Designing a minibinder for a Hyphomicrobium DUF305 domain-containing protein

Target sequence: MKRHIILSLPAIALATGLAWAEAHDHRHHGHEAHTEHDHGKAGDTKSEATRAYEAANARMHDGMNAALTGDADVDFMKGMIPHHQGAIDMAKIVLKYGKDAETRKLAEEIIAAQTKEIVLMKEWLATRGAE

Starting binder sequence: MSKEELLKILEEIREKLEKMKENSDNIDDEEFFEVMELMDDLFDKLKIEKPSAVPAFYEVFMLFVGVFEKYIEKGIDLKPYIENVLDKLDEIKI

Co-folded model of the target and the binder:
Amino acid sequence: MKRHIILSLPAIALATGLAWAEAHDHRHHGHEAHTEHDHGKAGDTKSEATRAYEAANARMHDGMNAALTGDADVDFMKGMIPHHQGAIDMAKIVLKYGKDAETRKLAEEIIAAQTKEIVLMKEWLATRGAE
Amino acid sequence: MSKEELLKILEEIREKLEKMKENSDNIDDEEFFEVMELMDDLFDKLKIEKPSAVPAFYEVFMLFVGVFEKYIEKGIDLKPYIENVLDKLDEIKI
Repeated sequence: MKRHIILSLPAIALATGLAWAEAHDHRHHGHEAHTEHDHGKAGDTKSEATRAYEAANARMHDGMNAALTGDADVDFMKGMIPHHQGAIDMAKIVLKYGKDAETRKLAEEIIAAQTKEIVLMKEWLATRGAE
Repeated sequence: MSKEELLKILEEIREKLEKMKENSDNIDDEEFFEVMELMDDLFDKLKIEKPSAVPAFYEVFMLFVGVFEKYIEKGIDLKPYIENVLDKLDEIKI
């Protein structure tokens, strides 16, 4: 399945082809009674991975609810930190529960690249007193 | 927040880096994530309590992510890179 949600604004050193940095609508995410990862039987419950993804998504949305200042640069930096943290959290989840070598390698690359971006964004905000 | 809290986090980072160096051929992802979380926590606290230390610590943090990047590539001796992070960490003045 082709992922067309590649929202990577840094023009430099963007190592990953996966980012859904837009305000994602996760309306179908993780609320089904069926668990795919543990291959449960009839009457399935959510897997540990599914619950972890749901929790990561909730934390991301909570972090993104900060009031907008009206300064597009500040609002971008403030909103992108929790968004990137959410991507990192999800990458850690697939490293814990996932088995596919390709997805695991991409997750490691996401963590490396987006951690650097978070540190940069936090520094930018700190130098402007806009935290 | 007190200088004592900053120094405690710094020392915990240092202790974990020393352990990773000693076992550099047997590090896993989780050890990297633990240190990244501590560095992120310290970075946030330094911005408030000791902003003059932030540029140097930013460099340390970026160097550490560089070690993780080399870990991902496999086949690279991580020890000298971890030593470099430790050397730079020792230059941080709280």

Every structure and outcome here reflects a computed prediction of the interface, not a laboratory measurement.

1. Q: Binder Tyr58 lies against target Val119 and Glu123. Is Tyr58 to Glu predicted to bind worse than the incumbent, the starting design? A: Yes, it is worse. The binder adopts a different pose, with Glu58 forming a salt bridge to target Arg104 but sitting near target Glu108. Repulsion from target Glu123 may disfavor the original placement.

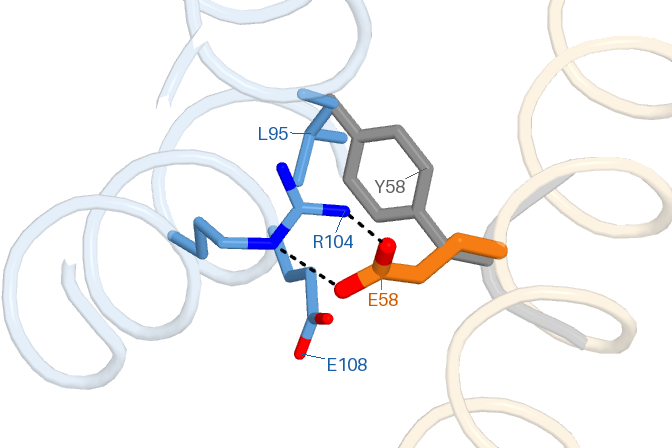
Tyr58 to Glu near target Leu95, Arg104 and Glu108, with the old binder overlaid on the new pose, the old side chain gray, the new one orange and target residues blue. These views use one predicted model apiece and draw its polar contacts as dashes; the description keeps to bonds found in a majority of the models.

2. Q: Binder Phe33 contacts target Lys92, Leu95 and Ile111. Where does Phe33 to Gln stand in predicted binding? A: Far behind the incumbent. No reliable placement emerges. A polar amide is probably a poor partner for this largely hydrophobic patch.

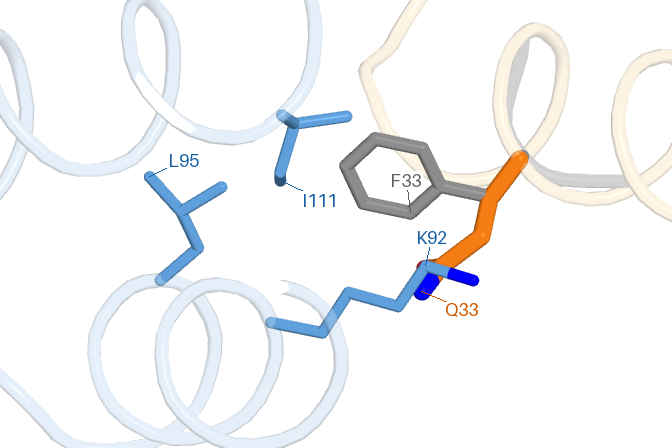
Phe33 to Gln, overlaid on the earlier pose, with target Lys92, Leu95 and Ile111.

3. Q: Binder Glu69 forms a salt bridge with target Lys116. Where is Glu69 to Ala predicted to land? A: Far below the incumbent. The bound arrangement becomes uncertain. Alanine cannot pair with lysine, which suggests that this salt bridge helps position the binder.

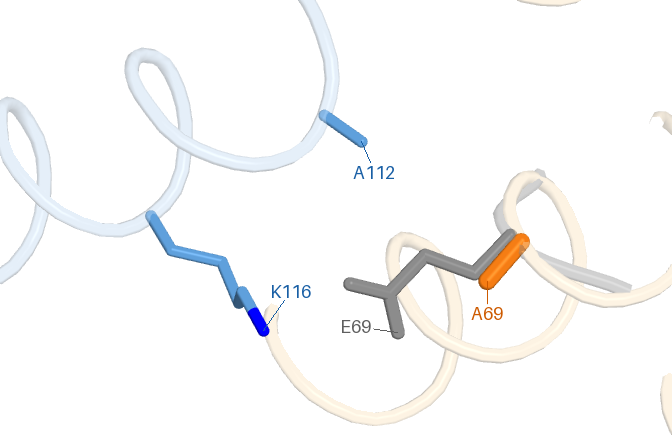
Glu69 to Ala, overlaid on the earlier pose, with target Ala112 and Lys116.

4. Q: Binder Ile72 rests on target Glu108. What is the predicted consequence of Ile72 to Glu? A: Reduced binding relative to the incumbent. The pose changes, and binder Glu72 makes a salt bridge with target Lys122. Placing one acid beside another plausibly drives the move.

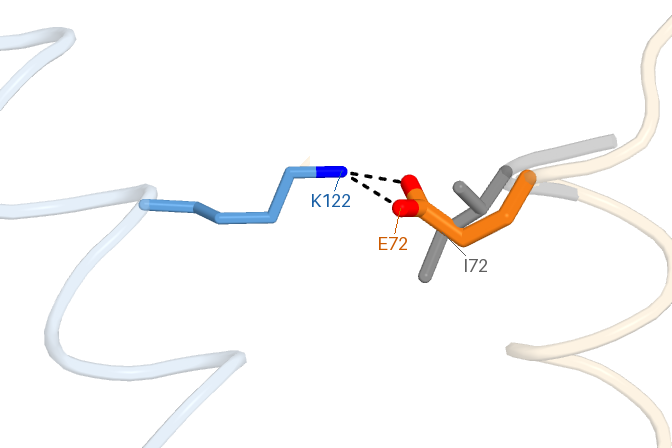
Ile72 to Glu near target Lys122, with the old binder overlaid on the new pose.

5. Q: Binder Phe61 touches target Thr115 and Val119, while binder Phe68 touches target Glu108, Ile111 and Ala112. What happens to predicted binding with Phe61 to Tyr and Phe68 to Asn? A: It likely drops far below the incumbent's. No dependable pose is found. Both substitutions add polarity to packed positions, and either could be responsible.

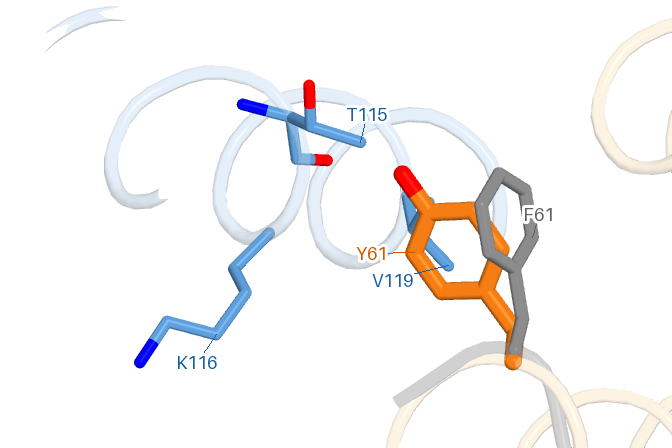
Phe61 to Tyr, overlaid on the earlier pose, with target Thr115, Lys116 and Val119.

6. Q: Binder Asp40 has a salt bridge to target Lys122, and binder Tyr71 grazes target Glu108. Is Asp40 to His with Tyr71 to Phe predicted to bind worse than the incumbent? A: Yes, it is worse. The binder's position is unresolved. Losing the charge pair is a plausible cause, though neither substitution is tested alone.

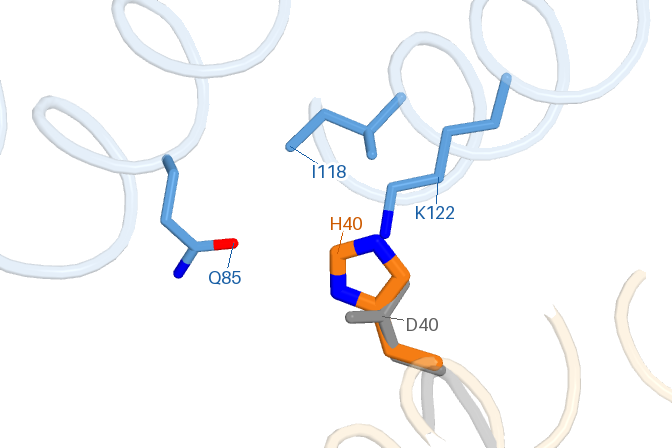
Asp40 to His, overlaid on the earlier pose, with target Gln85, Ile118 and Lys122.

7. Q: Binder Phe43 meets target Val119, Lys122 and Glu123, and binder Phe68 meets target Glu108, Ile111 and Ala112. Where does Phe43 to Tyr with Phe68 to Asn stand in predicted binding? A: Far behind the incumbent, without a trustworthy pose. Asn68 also appears in design 5, which casts suspicion on losing that ring without isolating it.

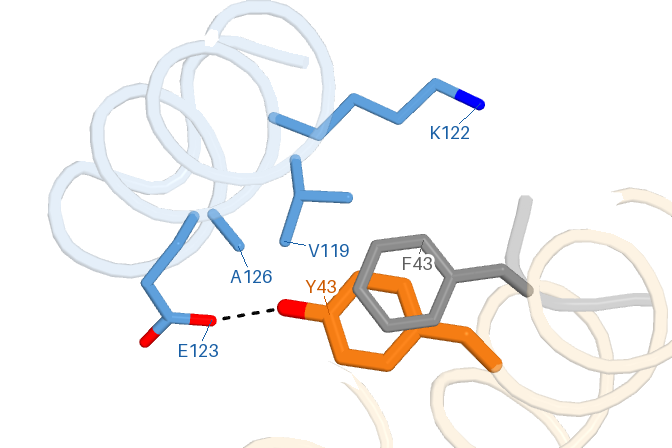
Phe43 to Tyr with target Val119, Lys122, Glu123 and Ala126.

8. Q: Binder Phe33 covers target Lys92, Leu95 and Ile111, and binder Tyr58 contacts target Val119 and Glu123. Where is Phe33 to Met with Tyr58 to Gln predicted to land? A: Far below the incumbent. New contacts cannot be assigned reliably. Flexible methionine may replace a flat ring poorly, but Gln58 could also contribute.

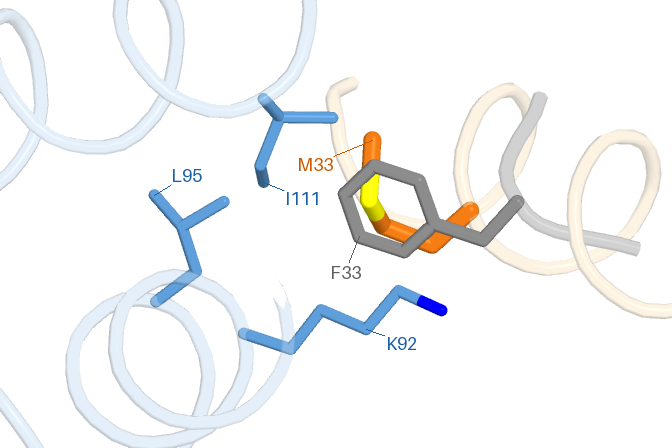
Phe33 to Met with target Lys92, Leu95 and Ile111.

9. Q: Binder Phe33 lies on target Lys92, Leu95 and Ile111, and binder Phe61 on target Thr115 and Val119. What is the predicted consequence of Phe33 to Tyr with Phe61 to Ile? A: Greatly reduced binding relative to the incumbent, with no clear docking position. The added hydroxyl, the smaller branched side chain, or both may spoil the fit.

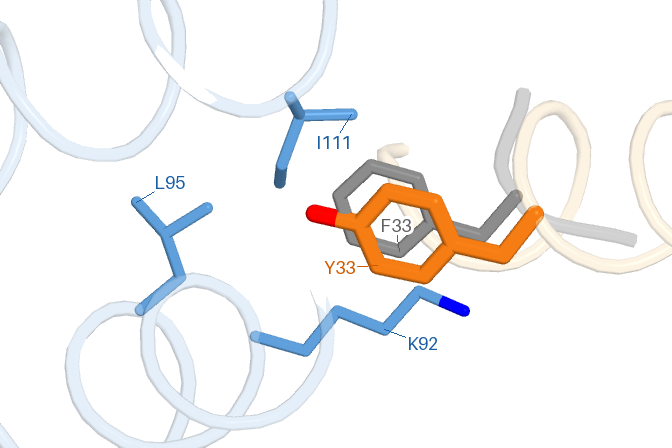
Phe33 to Tyr with target Lys92, Leu95 and Ile111.

10. Q: Binder Asn84, in the fourth helix, has no consistent target contact. What happens to predicted binding with Asn84 to Lys? A: It likely stays put, and the incumbent remains. Lysine finds no lasting partner either, presumably because this position is outside the interface.

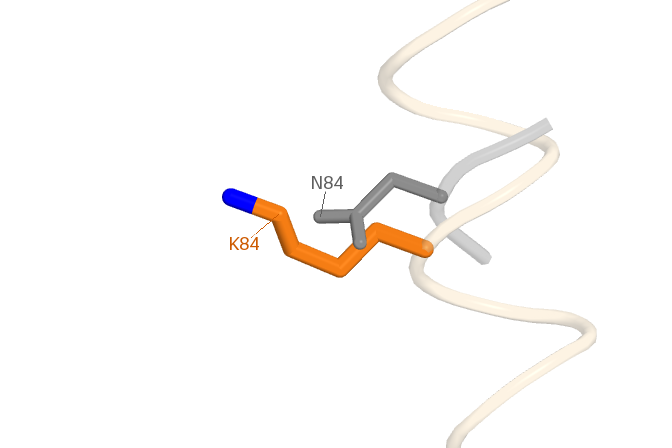
Asn84 to Lys, with no target residue near enough to show.

11. Q: Binder Asp29 sits near the similarly charged target Glu108, and binder Phe43 touches target Val119, Lys122 and Glu123. Is Asp29 to Tyr with Phe43 to Gln predicted to bind worse than the incumbent? A: No, it is far better and becomes the incumbent. Binder Tyr29 lies against target Leu95 and Glu108, hydrogen bonding to the latter. Binder Gln43 contacts target Val119 and Lys122 and hydrogen bonds to the Val119 backbone. Elsewhere, binder Lys47 reaches target Glu131 and binder Tyr58 reaches target Leu120, while binder Phe33 loses target Leu95. Relieved repulsion and new hydrogen bonds probably help, but each substitution's share is unknown.

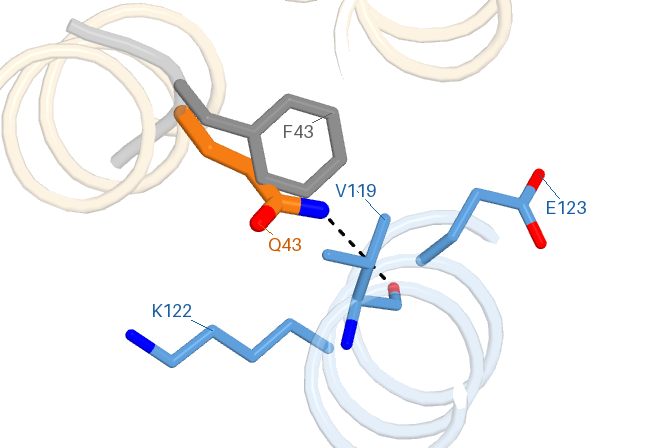
Phe43 to Gln with target Val119, Lys122 and Glu123.

12. Q: Binder Asp40 pairs with target Lys122, and binder Val65 nestles against target Ala112, Thr115 and Lys116. Where does Asp40 to Glu with Val65 to Leu stand in predicted binding? A: Far behind the incumbent, with an uncertain placement. Both substitutions preserve the chemistry but lengthen the side chain, suggesting that size matters at one or both sites.

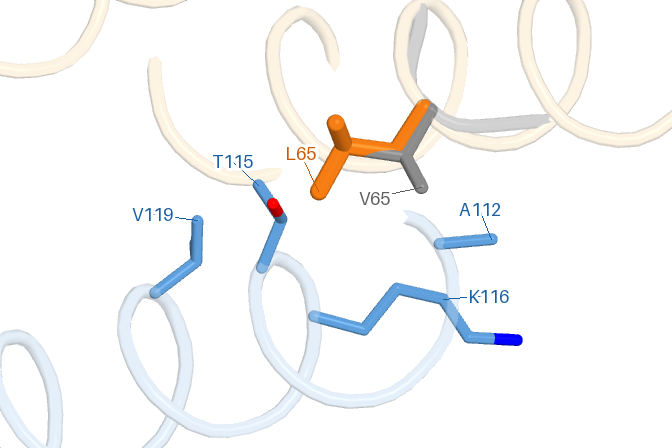
Val65 to Leu, overlaid on the earlier pose, with target Ala112, Thr115, Lys116 and Val119.

13. Q: Binder Ile48 makes no regular contact with the target. Where is Ile48 to Lys predicted to land? A: On par with the incumbent, which stays. Lysine also makes no sustained contact, which probably explains the indifference.

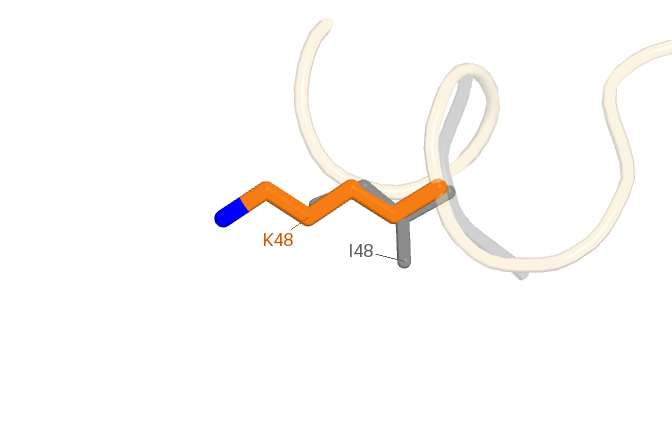
Ile48 to Lys, with no target residue near enough to show.

14. Q: Binder Lys47 touches target Ala126 and forms a salt bridge with target Glu131. What is the predicted consequence of Lys47 to Met? A: Enhanced binding, making this design the incumbent. Binder Met47 rests against target Lys122 and Ala126. Nonpolar packing on the helix may be worth more than a salt bridge to the target's last residue, in a presumably mobile loop.

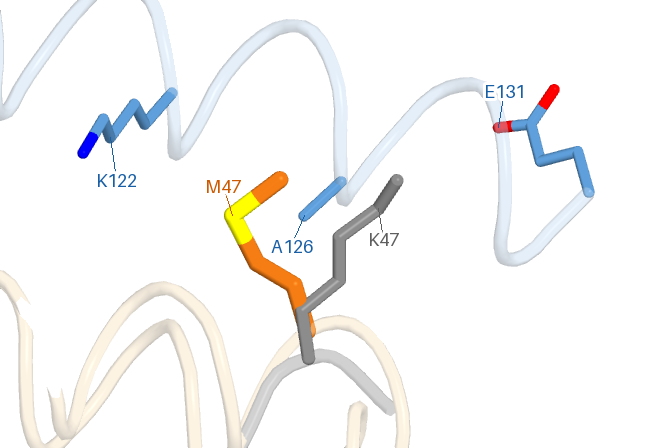
Lys47 to Met with target Lys122, Ala126 and Glu131.

15. Q: Binder Tyr29 contacts target Leu95 and hydrogen bonds to target Glu108, while binder Glu69 touches target Ala112 and pairs with target Lys116. What happens to predicted binding with Tyr29 to Lys and Glu69 to Gln? A: It likely falls far below the incumbent's. No convincing pose remains. Removing the charge at binder position 69 echoes design 3, though losing the tyrosine may matter too.

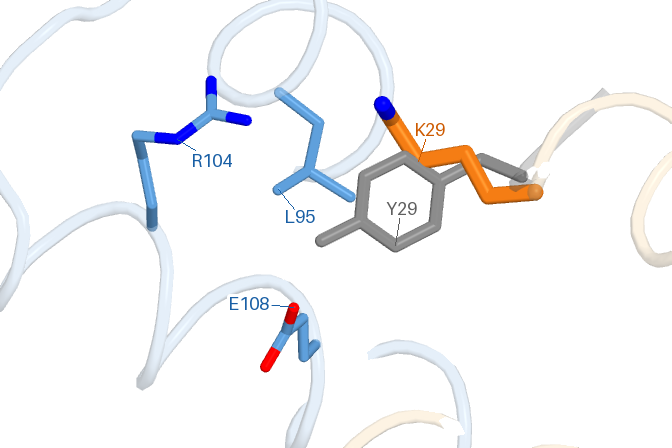
Tyr29 to Lys, overlaid on the earlier pose, with target Leu95, Arg104 and Glu108.

16. Q: Binder Phe61 meets target Thr115 and Val119, and binder Met62 meets target Lys116 and Val119. Is Phe61 to Ala with Met62 to Gly predicted to bind worse than the incumbent? A: Yes, far worse. Binder Ala61 only brushes target Val119, and binder Gly62 has no persistent partner. Binder Tyr58 also loses target Leu120, and binder Ile72 loses its backbone hydrogen bond to target Lys105. The smaller residues probably hollow out the interface, and glycine may loosen the helix.

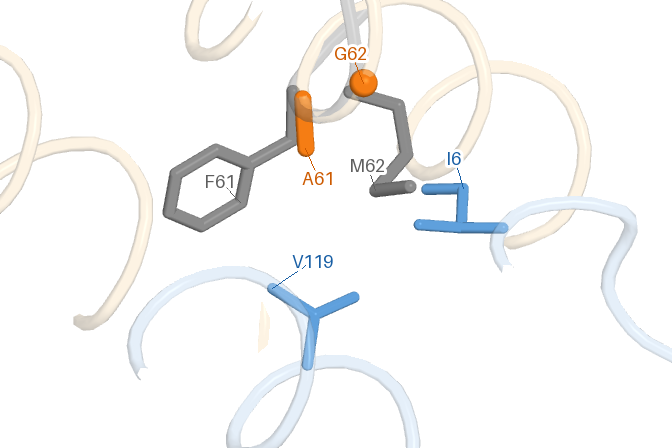
Phe61 to Ala and Met62 to Gly near target Ile6 and Val119, with the old binder overlaid on the new pose.

17. Q: Binder Tyr29 engages target Leu95 and Glu108, and binder Val65 touches target Ala112, Thr115 and Lys116. Where does Tyr29 to Arg with Val65 to Phe stand in predicted binding? A: Far behind the incumbent, with the pose in doubt. Crowding at binder position 65 would also fit design 12, but neither design isolates it.

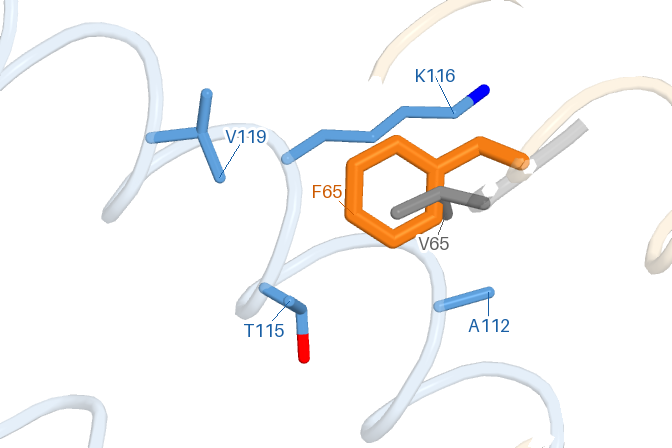
Val65 to Phe with target Ala112, Thr115, Lys116 and Val119.

18. Q: Binder Ile48 has no consistent target partner, while binder Tyr58 contacts target Val119, Leu120 and Glu123. Where is Ile48 to Lys with Tyr58 to Ala predicted to land? A: Above the incumbent, which it replaces. Binder Lys48 still lacks a partner, and binder Ala58 touches target Glu123. Binder Met62 gains target Leu120, while binder Gln43 stops packing against target Val119. Since Lys48 alone is neutral in design 13, alanine probably accounts for the gain, perhaps by letting its neighbors settle without adding the charge seen in design 1.

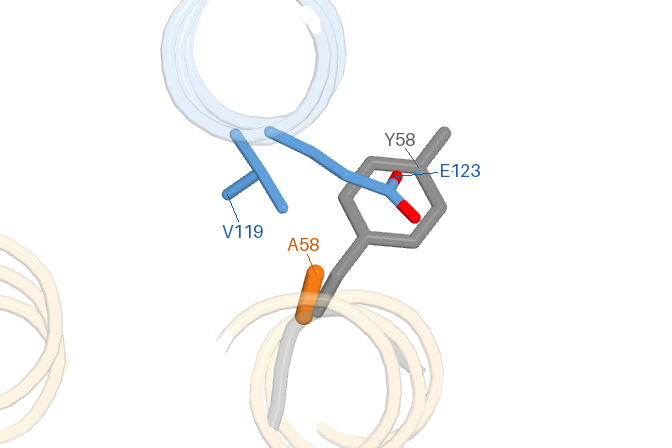
Tyr58 to Ala near target Val119 and Glu123, with the old binder overlaid on the new pose.

19. Q: Binder Met62 lies across target Lys116, Val119 and Leu120. What is the predicted consequence of Met62 to Trp? A: Essentially unaltered binding, so the incumbent stays. Binder Trp62 keeps target Lys116 and Leu120 but loses Val119. The site seems to tolerate extra bulk without rewarding it.

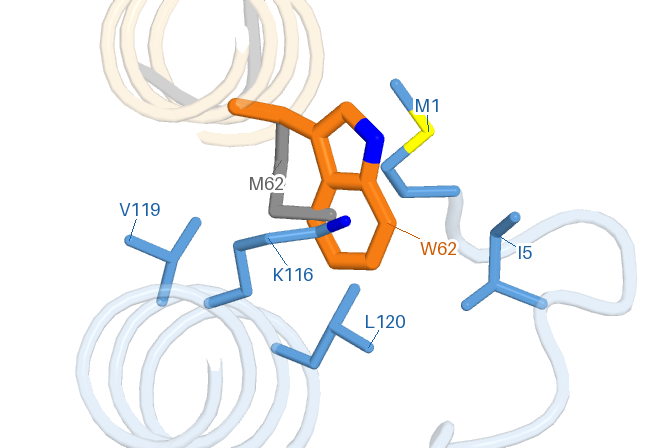
Met62 to Trp with target Met1, Ile5, Lys116, Val119 and Leu120.

Design 18 is the best overall and is predicted to bind far better than the start. It carries Asp29 to Tyr, Phe43 to Gln, Lys47 to Met, Ile48 to Lys and Tyr58 to Ala.

Final binder sequence: MSKEELLKILEEIREKLEKMKENSDNIDYEEFFEVMELMDDLQDKLMKEKPSAVPAFAEVFMLFVGVFEKYIEKGIDLKPYIENVLDKLDEIKI

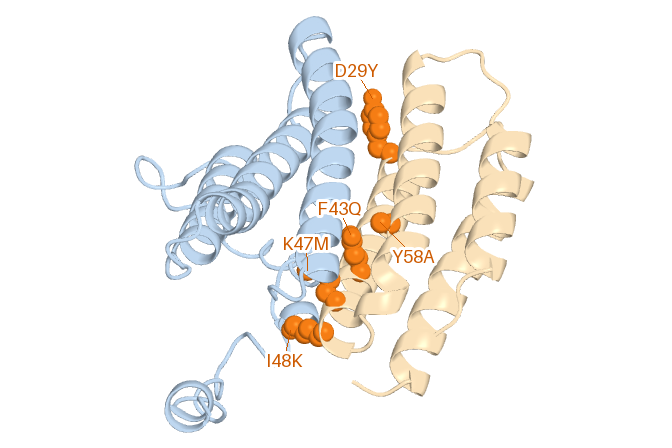
The final complex, with the target pale blue, the binder pale orange and side chains that differ from the start as orange spheres.

For this target, the predictions favor a hydrophobic strip along the binder's second and third helices. Binder Phe33 and Phe68 meet target Ile111, binder Phe61 and Met62 cover target Val119, and compact binder Val65 fits against target Ala112, Thr115 and Lys116. Methionine is preferred to lysine at binder position 47, beside target Ala126, and small, uncharged alanine appears to suit position 58.

Around that strip, the predictions favor acids facing target lysines: binder Glu37 with Lys92, binder Asp40 and Asp44 with Lys122, and binder Glu69 with Lys116. They also favor the neutral hydrogen bonding residues Tyr29 and Gln43, introduced together on the binder, opposite target Glu108 and the target Val119 backbone.

The predictions argue against glutamate at binder position 58 or 72, glutamine at 33, and removing the acid at 69. With less certainty, because the substitutions come in pairs, they also discourage enlarging binder Val65, replacing binder Asp40 or Phe68, and trimming binder Phe61 and Met62.